# Editing an antibody against a Nocardiopsis tropica immunity protein

The target was an immunity protein from a contact-dependent growth inhibition system of Nocardiopsis tropica. Its binding site, a patch of helices and loops, faced both chains of an antibody Fv.

Target sequence: MKSYNGKSQILPPPSETPYSHPAKTTRQSMETLEGNFNNLYRLFGSYLHQDWTIEGETLSKVFEQNNALHEICKGIKQEAKLLLEKGYDNQFLDDIFFGQWGAGYEPEADGLDDWHHVLREIVRYCERYTEVE

Starting antibody: VH: EVQLVQSGPELKKPGASVKVSCKASGYTFTAYAINWVRQAPGQGLEWMGWIRVSRGSTTYADDFKGRFVFSLDTSVSTAYLQISSLKAEDTAVYYCERRGHRINWGQGTLVTVSS VL: DIQVTQSPSSLSASVGDRVTITCITSTDIFISLNWYQQKPGKVPKLLISGASKLQPGVPSRFSGSGSGTDFTLTISSLQPEDVATYYCLQSFGPFRTFGQGTKVEIK

Folding the sequences together gives this model.
């Protein structure tokens, strides 16, 4: 009996806390509201995971040292900008990144204040690898 | 040099409890998660879950929810695995693992549960 | 909960043979697949991370490939010291799943 527990933790029923939020508390809700955040999800799931420092010692180094990440930077940048525009508070973003997506990276690792600061840095690092029109 | 040194082998009867320790050295203990991995005799590796040392928060694989508890003592850079209500099927080698730029495994702790 | 199917469960090959081991995941894990080697009586050793990133000190005859759901570990020319059990590990998101393992032996 393995497999379903992780889905239950990531996508709780609407009536449960701490994942309950009227419009923005679940990964499924984010995926259905304004498109998808698949590239940002890949960044957190594949690189900023619980052992993220094997991918790079800092967020900057994660982007610098992983060529496969460069290929999705355009999507990551667009999605990070969208989350910044939506204006979610830090606790909500922490519940998404830490609670649902399994992030091991924390803003404090690079001396950053909160998840909005992290998202702005992600945009800045992605600018380096995004094709110019 | 990063080291994870685990407590010695345990022989227990069904229904007892055991606490395996994993003492870390050579790195900032709070900067990395500790994973727990089980290997029953002659069997493959099973990921049991992990504890985020920075937050003390735990994630357990489905098969390891309930009787298995991860904990920490950061004052001595030590992670613990406690198993309660031991069953014969809990007989295995239990590993702690820290991931970083190099993967570091503890040497393993054999827990034997027999009547 | 991401299922991982590793094949074959065992194989026997001659020194110098090309060996291929596969892992298939139930969902897209991008490139988050690691390969471990475990020799009898030893702790597991990471060979490849991120599907294809060869770890320091690992011989170049080892290579990994794949993304999405299909992943392959290749030993281009099997050597006697490669006798071991090999495991893949999916490492996407908050959970990890080991493949069942592949025991590699020399004929």
């Amino acid at each position: 009996m393995k497999s379903y527990n992780g889905k239950s933790q990531i996508l709780p029923p609407p009536s449960e806390t701490p994942y309950s939020h009227p419009a923005k508390t679940t990964r499924q809700s984010m995926e259905t509201l304004e498109g998808n955040f698949n590239n940002l999800y890949r960044l957190f799931g594949s690189y900023l995971h619980q052992d993220w420092t094997i991918e790079g010692e800092t967020l900057s180094k994660v982007f610098e040292q992983n060529n496969a990440l460069h290929e999705i930077c355009k999507g990551i940048k667009q999605e990070a900008k969208l989350l910044l525009e939506k204006g979610y508070d830090n606790q909500f973003l922490d519940d998404i990144f830490f609670g649902q997506w399994g992030a091991g990276y924390e803003p404090e690792a690079d001396g950053l204040d909160d998840w909005h600061h992290v998202l702005r840095e992600i945009v800045r690092y992605c600018e380096r690898y995004t094709e110019v029109e | 040099e990063v080291q994870l040194v685990q407590s010695g082998p345990e022989l227990k009867k069904p229904g007892a409890s055991v606490k395996v320790s994993c003492k870390a050295s050579g790195y900032t203990f709070t900067a990395y998660a500790i994973n727990w991995v089980r290997q029953a005799p002659g069997q493959g590796l099973e990921w049991m879950g992990w504890i985020r040392v920075s937050r003390g928060s735990t994630t357990y694989a489905d098969d390891f929810k309930g009787r298995f508890v991860f904990s920490l003592d950061t004052s001595v850079s030590t992670a613990y695995l406690q198993i309660s209500s031991l069953k014969a099927e809990d007989t295995a080698v239990y590993y702690c693992e820290r991931r970083g730029h190099r993967i570091n495994w503890g040497q393993g702790t054999l827990v034997t549960v027999s009547s | 909960d991401i299922q991982v199917t590793q094949s074959p469960s065992s194989l026997s090959a001659s020194v110098g043979d090309r060996v291929t081991i596969t892992c298939i995941t139930s969902t897209d894990i991008f490139i988050s697949l690691n390969w471990y080697q475990q020799k009898p009586g030893k702790v597991p050793k990471l060979l490849i991370s991120g599907a294809s990133k060869l770890q320091p000190g690992v011989p170049s005859r080892f290579s990994g490939s794949g993304s999405g759901t299909d992943f392959t570990l290749t030993i281009s020319s099997l050597q006697p010291e490669d006798v071991a059990t090999y495991y893949c590990l999916q490492s996407f998101g908050p959970f990890r799943t080991f493949g069942q393992g592949t025991k590699v032996e020399i004929k």

Numbering runs sequentially along each chain rather than following an antibody scheme. All structures and binding effects here were computed, and none were measured. Each step edited the best design so far, called the incumbent.

Step 1. Heavy-chain R55T came with light-chain S32F/F92M. Arg55 had salt-bridged target Asp94 and Glu106, Ser32 had hydrogen-bonded to target Ser46, and Phe92 had covered target Tyr41, Arg42, Gly45 and Ser46. In prediction, the variant looked like a far worse binder than the incumbent. Phe32 lay against target Ser46 and Tyr47, but those salt bridges, the hydrogen bond and most of position 92's packing disappeared. Any of these losses could have mattered.

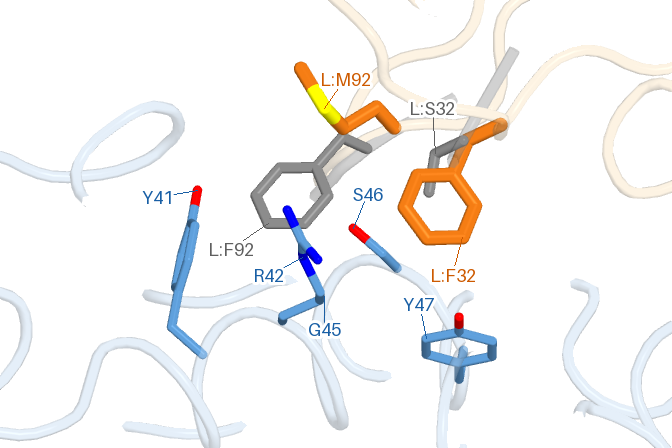
Light-chain S32F/F92M near target Tyr41, Arg42, Ser46 and Tyr47, with old side chains gray, new ones orange and target residues blue. Each close-up shows one of several predicted models, with close polar atoms joined by dashes; the discussion ignores those that don't recur across predictions.

Step 2. Light-chain D28Q replaced an aspartate that salt-bridged target Arg42. It rendered the binder neither more nor less potent in the model, so the incumbent stayed. Gln28 made no lasting contact, while heavy-chain Trp50 and Ser57 reached target Phe98. The bridge was probably dispensable, or offset by the new packing.

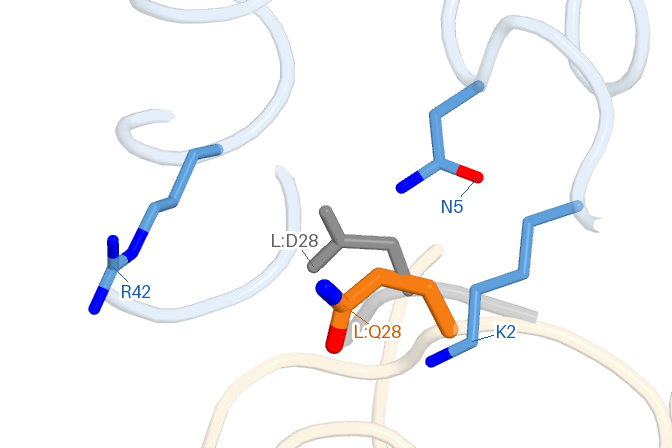
Light-chain D28Q with target Lys2, Asn5 and Arg42.

Step 3. Light-chain F92Y added a hydroxyl to the ring covering target Tyr41, Arg42, Gly45 and Ser46. Swapped into the incumbent, it impaired predicted binding. Tyr92 retained only the first two contacts, suggesting that this surface accommodated the extra polar group poorly.

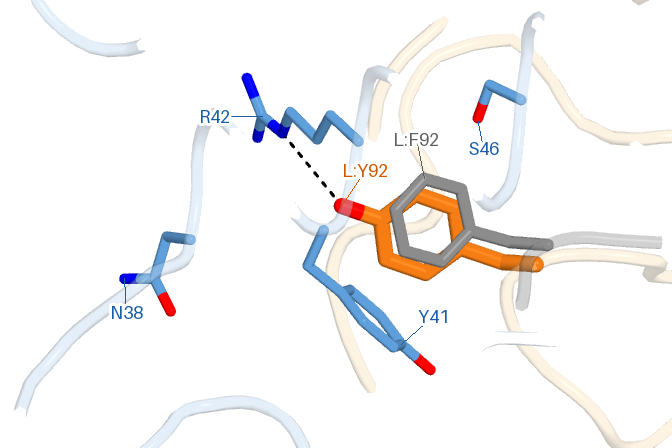
Light-chain F92Y with target Tyr41, Arg42 and Ser46, the old binder overlaid on the new pose.

Step 4. Heavy-chain R99W replaced an arginine that salt-bridged target Asp51. The variant was predicted to bind more strongly than the incumbent and took its place. Trp99 only grazed target Asp51 and Ile54, and heavy-chain Trp50 lost its hydrogen bond to target Gln50. The contacts did not explain the gain.

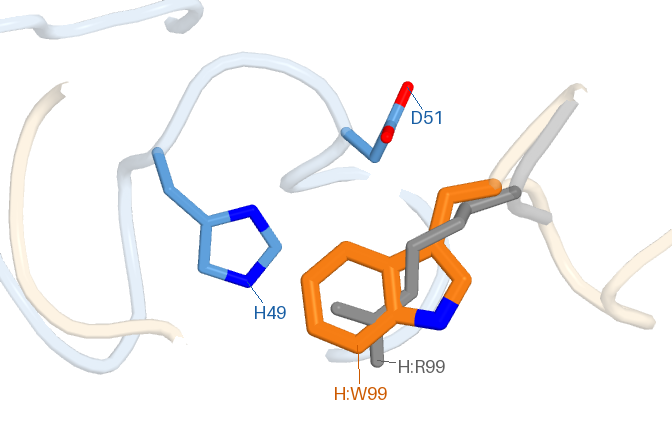
Heavy-chain R99W with target His49 and Asp51, the old binder overlaid on the new pose.

Step 5. Heavy-chain W99E exchanged that tryptophan, in light contact with target Asp51 and Ile54, for an acid. Against the target, the modelled variant performed far worse than the incumbent. Glu99 sat against target Asp51, so repulsion between negative charges was the likely cause.

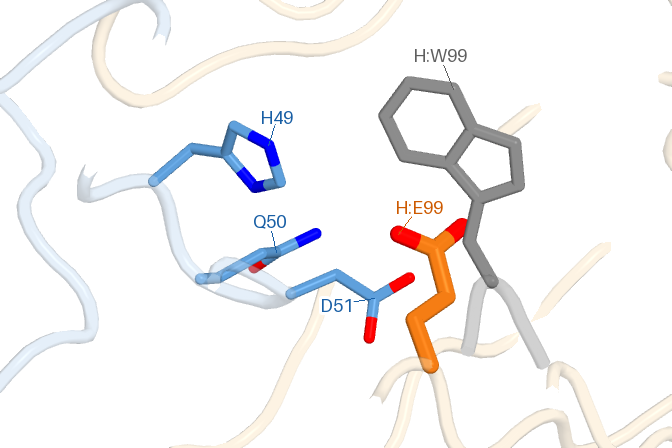
Heavy-chain W99E with target His49, Gln50 and Asp51.

Step 6. Heavy-chain Y32T/G100L and light-chain I29V changed residues that brushed target Asp51, Ile54 and Ser46, respectively. The computed variant looked like a worse binder than the incumbent. Thr32 lost contact, Leu100 met target Thr53, and Val29 behaved much as before. No single edit could be blamed.

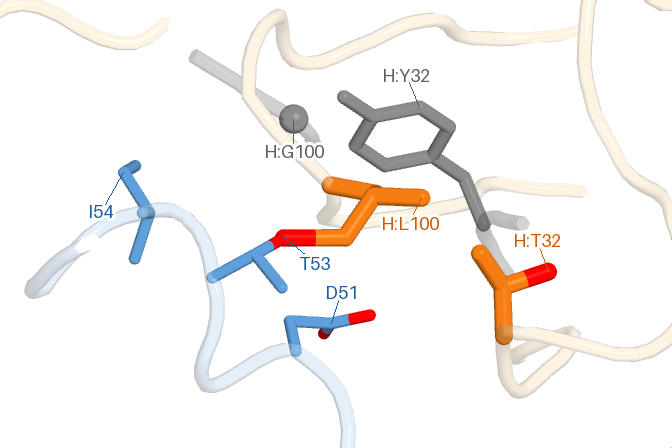
Heavy-chain Y32T/G100L with target Asp51, Thr53 and Ile54.

Step 7. Heavy-chain G100E added a charged side chain where glycine had skimmed target Ile54. It was predicted to render the binder less potent. Glu100 still only skimmed that residue, and new polar contacts elsewhere did not compensate. This loop may have needed glycine's small size or flexibility.

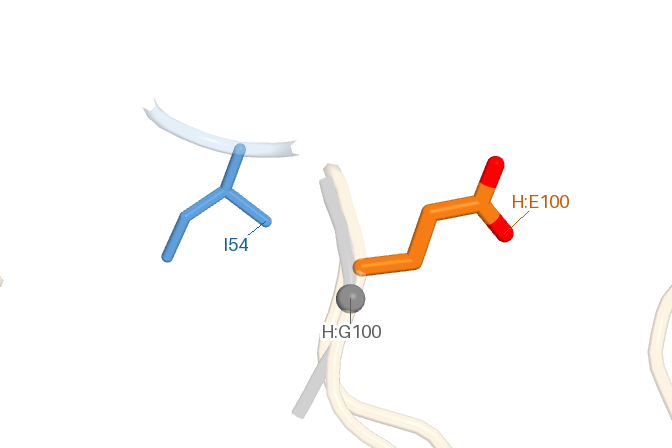
Heavy-chain G100E with target Ile54.

Step 8. Heavy-chain T59I accompanied light-chain D28G/I31V. Thr59 had lacked a stable contact, Asp28 had paired with target Arg42, and Ile31 had grazed target Ser46, Tyr47 and Ala68. Introduced into the incumbent, the edits weakened computed binding. Ile59 reached target Phe98, but the salt bridge vanished and light-chain Phe30 left target Tyr47, Ala68 and Ile72. Since step 2 tolerated losing that bridge, a wider loop disturbance seemed more plausible.

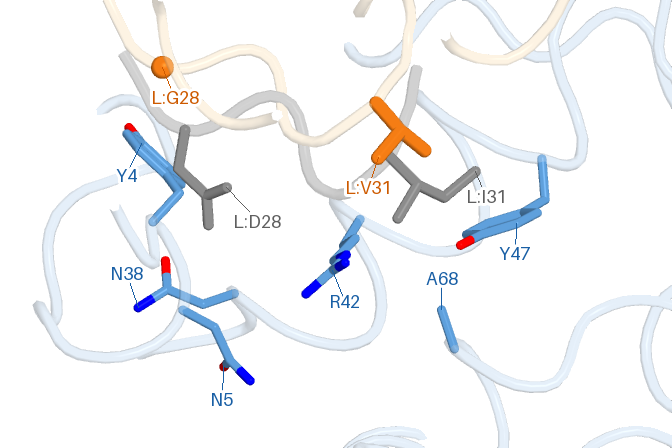
Light-chain D28G/I31V with target Arg42, Tyr47 and Ala68.

Step 9. Light-chain G93D altered a glycine whose backbone hydrogen-bonded to that of target Gly45. The variant was expected to bind less strongly than the incumbent. Asp93 kept the bond and added contacts with target His49, Gln50 and Gly102, while light-chain Pro94 lost its packing on that last residue. Crowding or charge burial may have outweighed the additions.

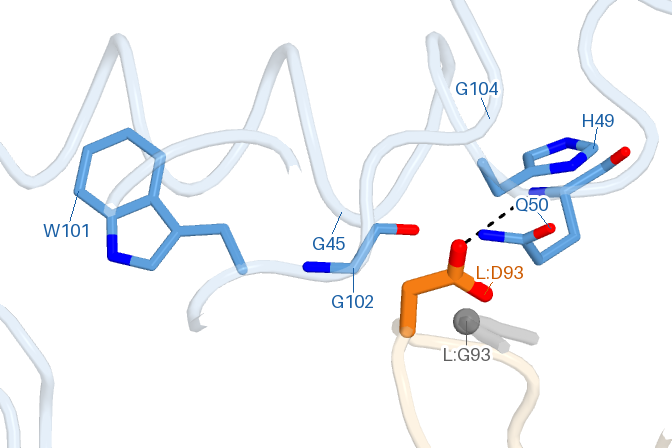
Light-chain G93D with target Gly45, His49, Gln50 and Gly102.

Step 10. Light-chain S32Q lengthened the side chain that hydrogen-bonded to target Ser46. Against the target, the variant was predicted to perform far worse than the incumbent. Gln32 instead met target His49 and bonded to the backbone of target Gly45, which lost its bond to light-chain Gly93. The position apparently favored serine's short reach.

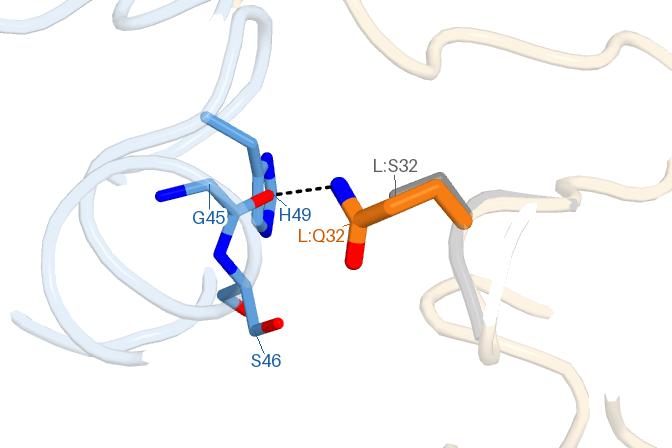
Light-chain S32Q with target Gly45, Ser46 and His49, the old binder overlaid on the new pose.

Step 11. Heavy-chain G100F put a ring where glycine had brushed target Ile54. The modelled variant looked like a worse binder than the incumbent. Phe100 made only glancing contact with target Thr53. Alongside the glutamate and leucine variants, this suggested a preference for glycine rather than simply an aversion to charge.

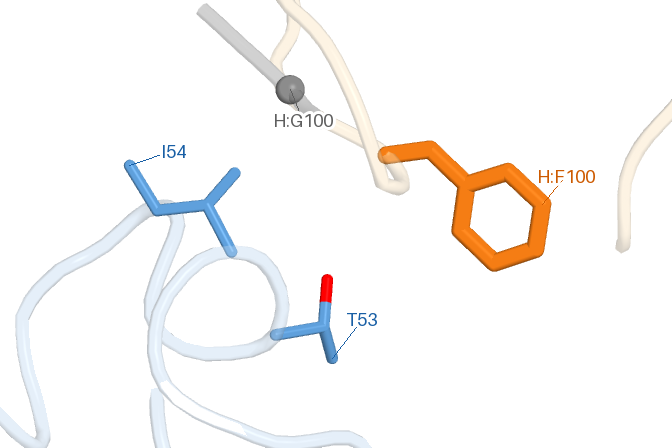
Heavy-chain G100F with target Thr53 and Ile54.

Step 12. Light-chain F92V substituted a small branched side chain for the ring on target Tyr41, Arg42, Gly45 and Ser46. It rendered the binder far less potent in prediction. Val92 found no stable partner and the antibody adopted a different pose, suggesting that the ring had anchored it.

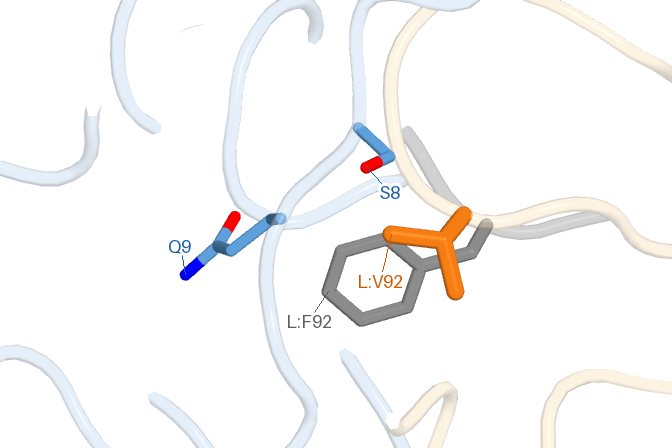
Light-chain F92V with target Ser8 and Gln9, the old binder overlaid on the new pose.

Step 13. Heavy-chain S54E joined light-chain S91Y/P94R. In the incumbent, Ser54 had no lasting contact, Ser91 grazed target Gly45, and Pro94 rested on target Gly102. Swapped in together, the edits boosted predicted binding and were carried forward. Tyr91 packed against target His49, while Arg94 met target Gln50 and Gly102 and hydrogen-bonded to the target backbone at Phe98 and Gly99. These gains perhaps outweighed placing Glu54 near the like-charged target Glu106, though no edit was tested alone.

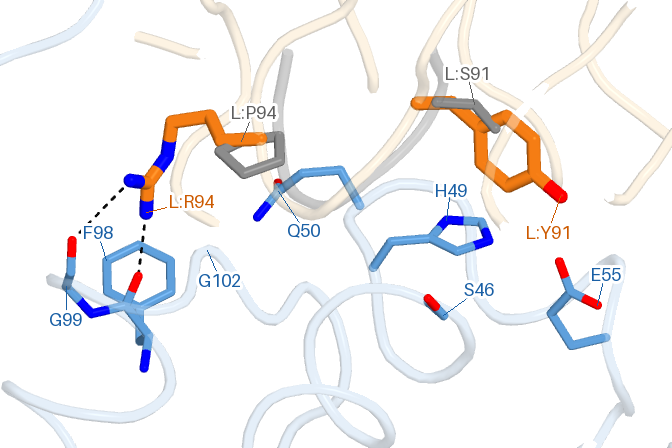
Light-chain S91Y/P94R with target His49, Gln50, Phe98, Gly99 and Gly102, the old binder overlaid on the new pose.

Step 14. Heavy-chain W99R came with light-chain S32P/Y91G. Trp99 had been resting on target Asp51 and Ile54, Ser32 bonding to target Ser46, and Tyr91 covering target His49. The variant was computed to bind far less strongly than the incumbent. Arg99 regained its salt bridge in a different pose, but Pro32 lacked serine's hydrogen bond and Gly91 offered little packing. All three edits might have contributed.

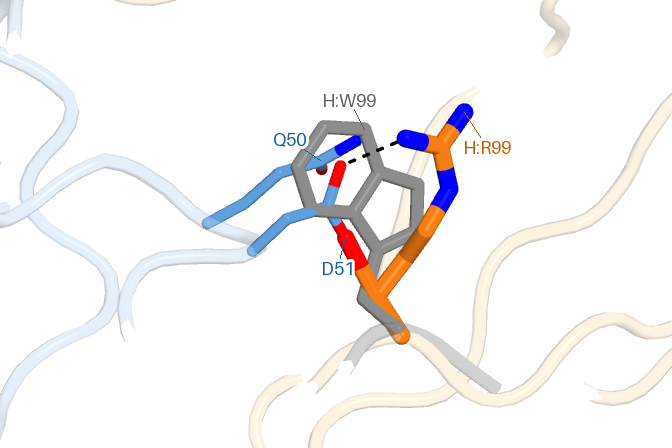
Heavy-chain W99R with target Gln50 and Asp51, the old binder overlaid on the new pose.

Step 15. Light-chain S49R changed a framework serine without a stable target contact. Against the target, the modelled variant performed better than the incumbent and replaced it. Arg49 lay against target Ile54 and salt-bridged target Glu55. Its long hydrocarbon stem and positive tip probably suited these adjacent hydrophobic and acidic residues.

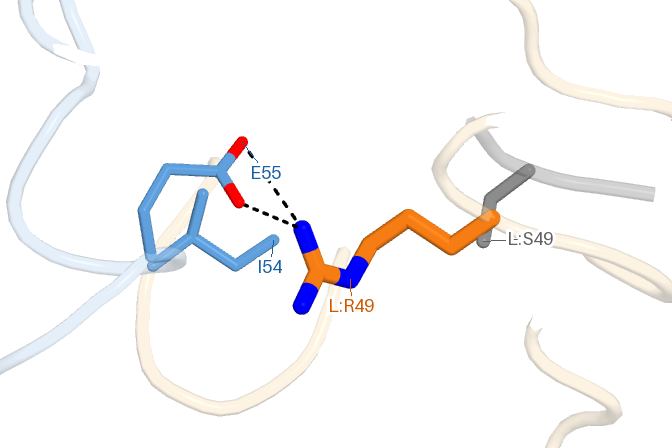
Light-chain S49R with target Ile54 and Glu55.

Step 16. Heavy-chain T30L/I103Y accompanied light-chain F30N. Thr30 had made no lasting contact, Ile103 had rested on target Ile54, and Phe30 had spanned target Arg42, Ser46, Tyr47, Ala68 and Ile72. In prediction, the variant looked like a far worse binder than the incumbent. Asn30 hydrogen-bonded to target Arg42 and Ser46 but abandoned the other three, and neither new heavy-chain residue engaged the target. Lost hydrophobic packing on either chain was a likely cause.

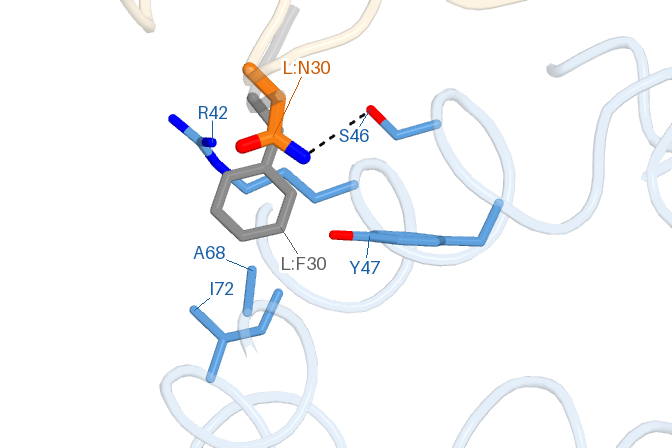
Light-chain F30N with target Arg42, Ser46, Tyr47, Ala68 and Ile72.

The best design came from step 15 and carried heavy-chain S54E/R99W and light-chain S49R/S91Y/P94R. It was predicted to bind far better than the start, with a confidently modelled interface.

Final antibody: VH: EVQLVQSGPELKKPGASVKVSCKASGYTFTAYAINWVRQAPGQGLEWMGWIRVERGSTTYADDFKGRFVFSLDTSVSTAYLQISSLKAEDTAVYYCERWGHRINWGQGTLVTVSS VL: DIQVTQSPSSLSASVGDRVTITCITSTDIFISLNWYQQKPGKVPKLLIRGASKLQPGVPSRFSGSGSGTDFTLTISSLQPEDVATYYCLQYFGRFRTFGQGTKVEIK

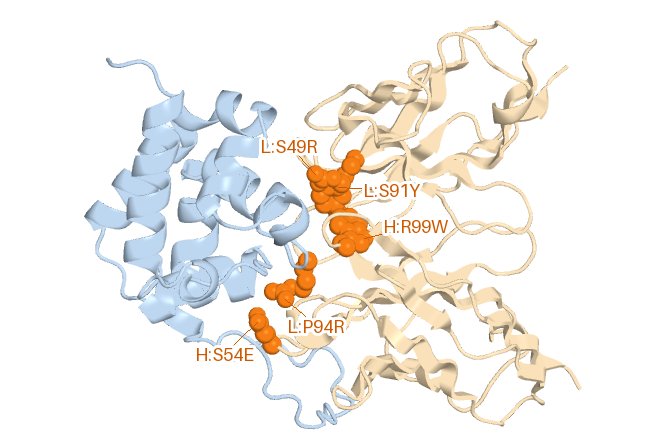
The final complex, with the target pale blue, the binder pale orange and side chains that differ from the start as orange spheres.

The predictions favored phenylalanine at light-chain 92, against target Tyr41 through Ser46, and probably at light-chain 30, against target Tyr47, Ala68 and Ile72. They preferred tryptophan at heavy-chain 99, beside target His49, Asp51 and Ile54, and a long positive side chain at light-chain 49, reaching target Glu55. Light-chain Tyr91 and Arg94 supplied ring packing and hydrogen bonds to the target backbone, and heavy-chain Arg55 paired with target Asp94 and Glu106, although these three positions were only edited in combinations.

Small residues were favored too: light-chain Ser32 and Gly93, and heavy-chain Gly100. The predictions argued against enlarging them, even to gain contacts, against shrinking or hydroxylating light-chain Phe92, and against an acid at heavy-chain 99 facing target Asp51.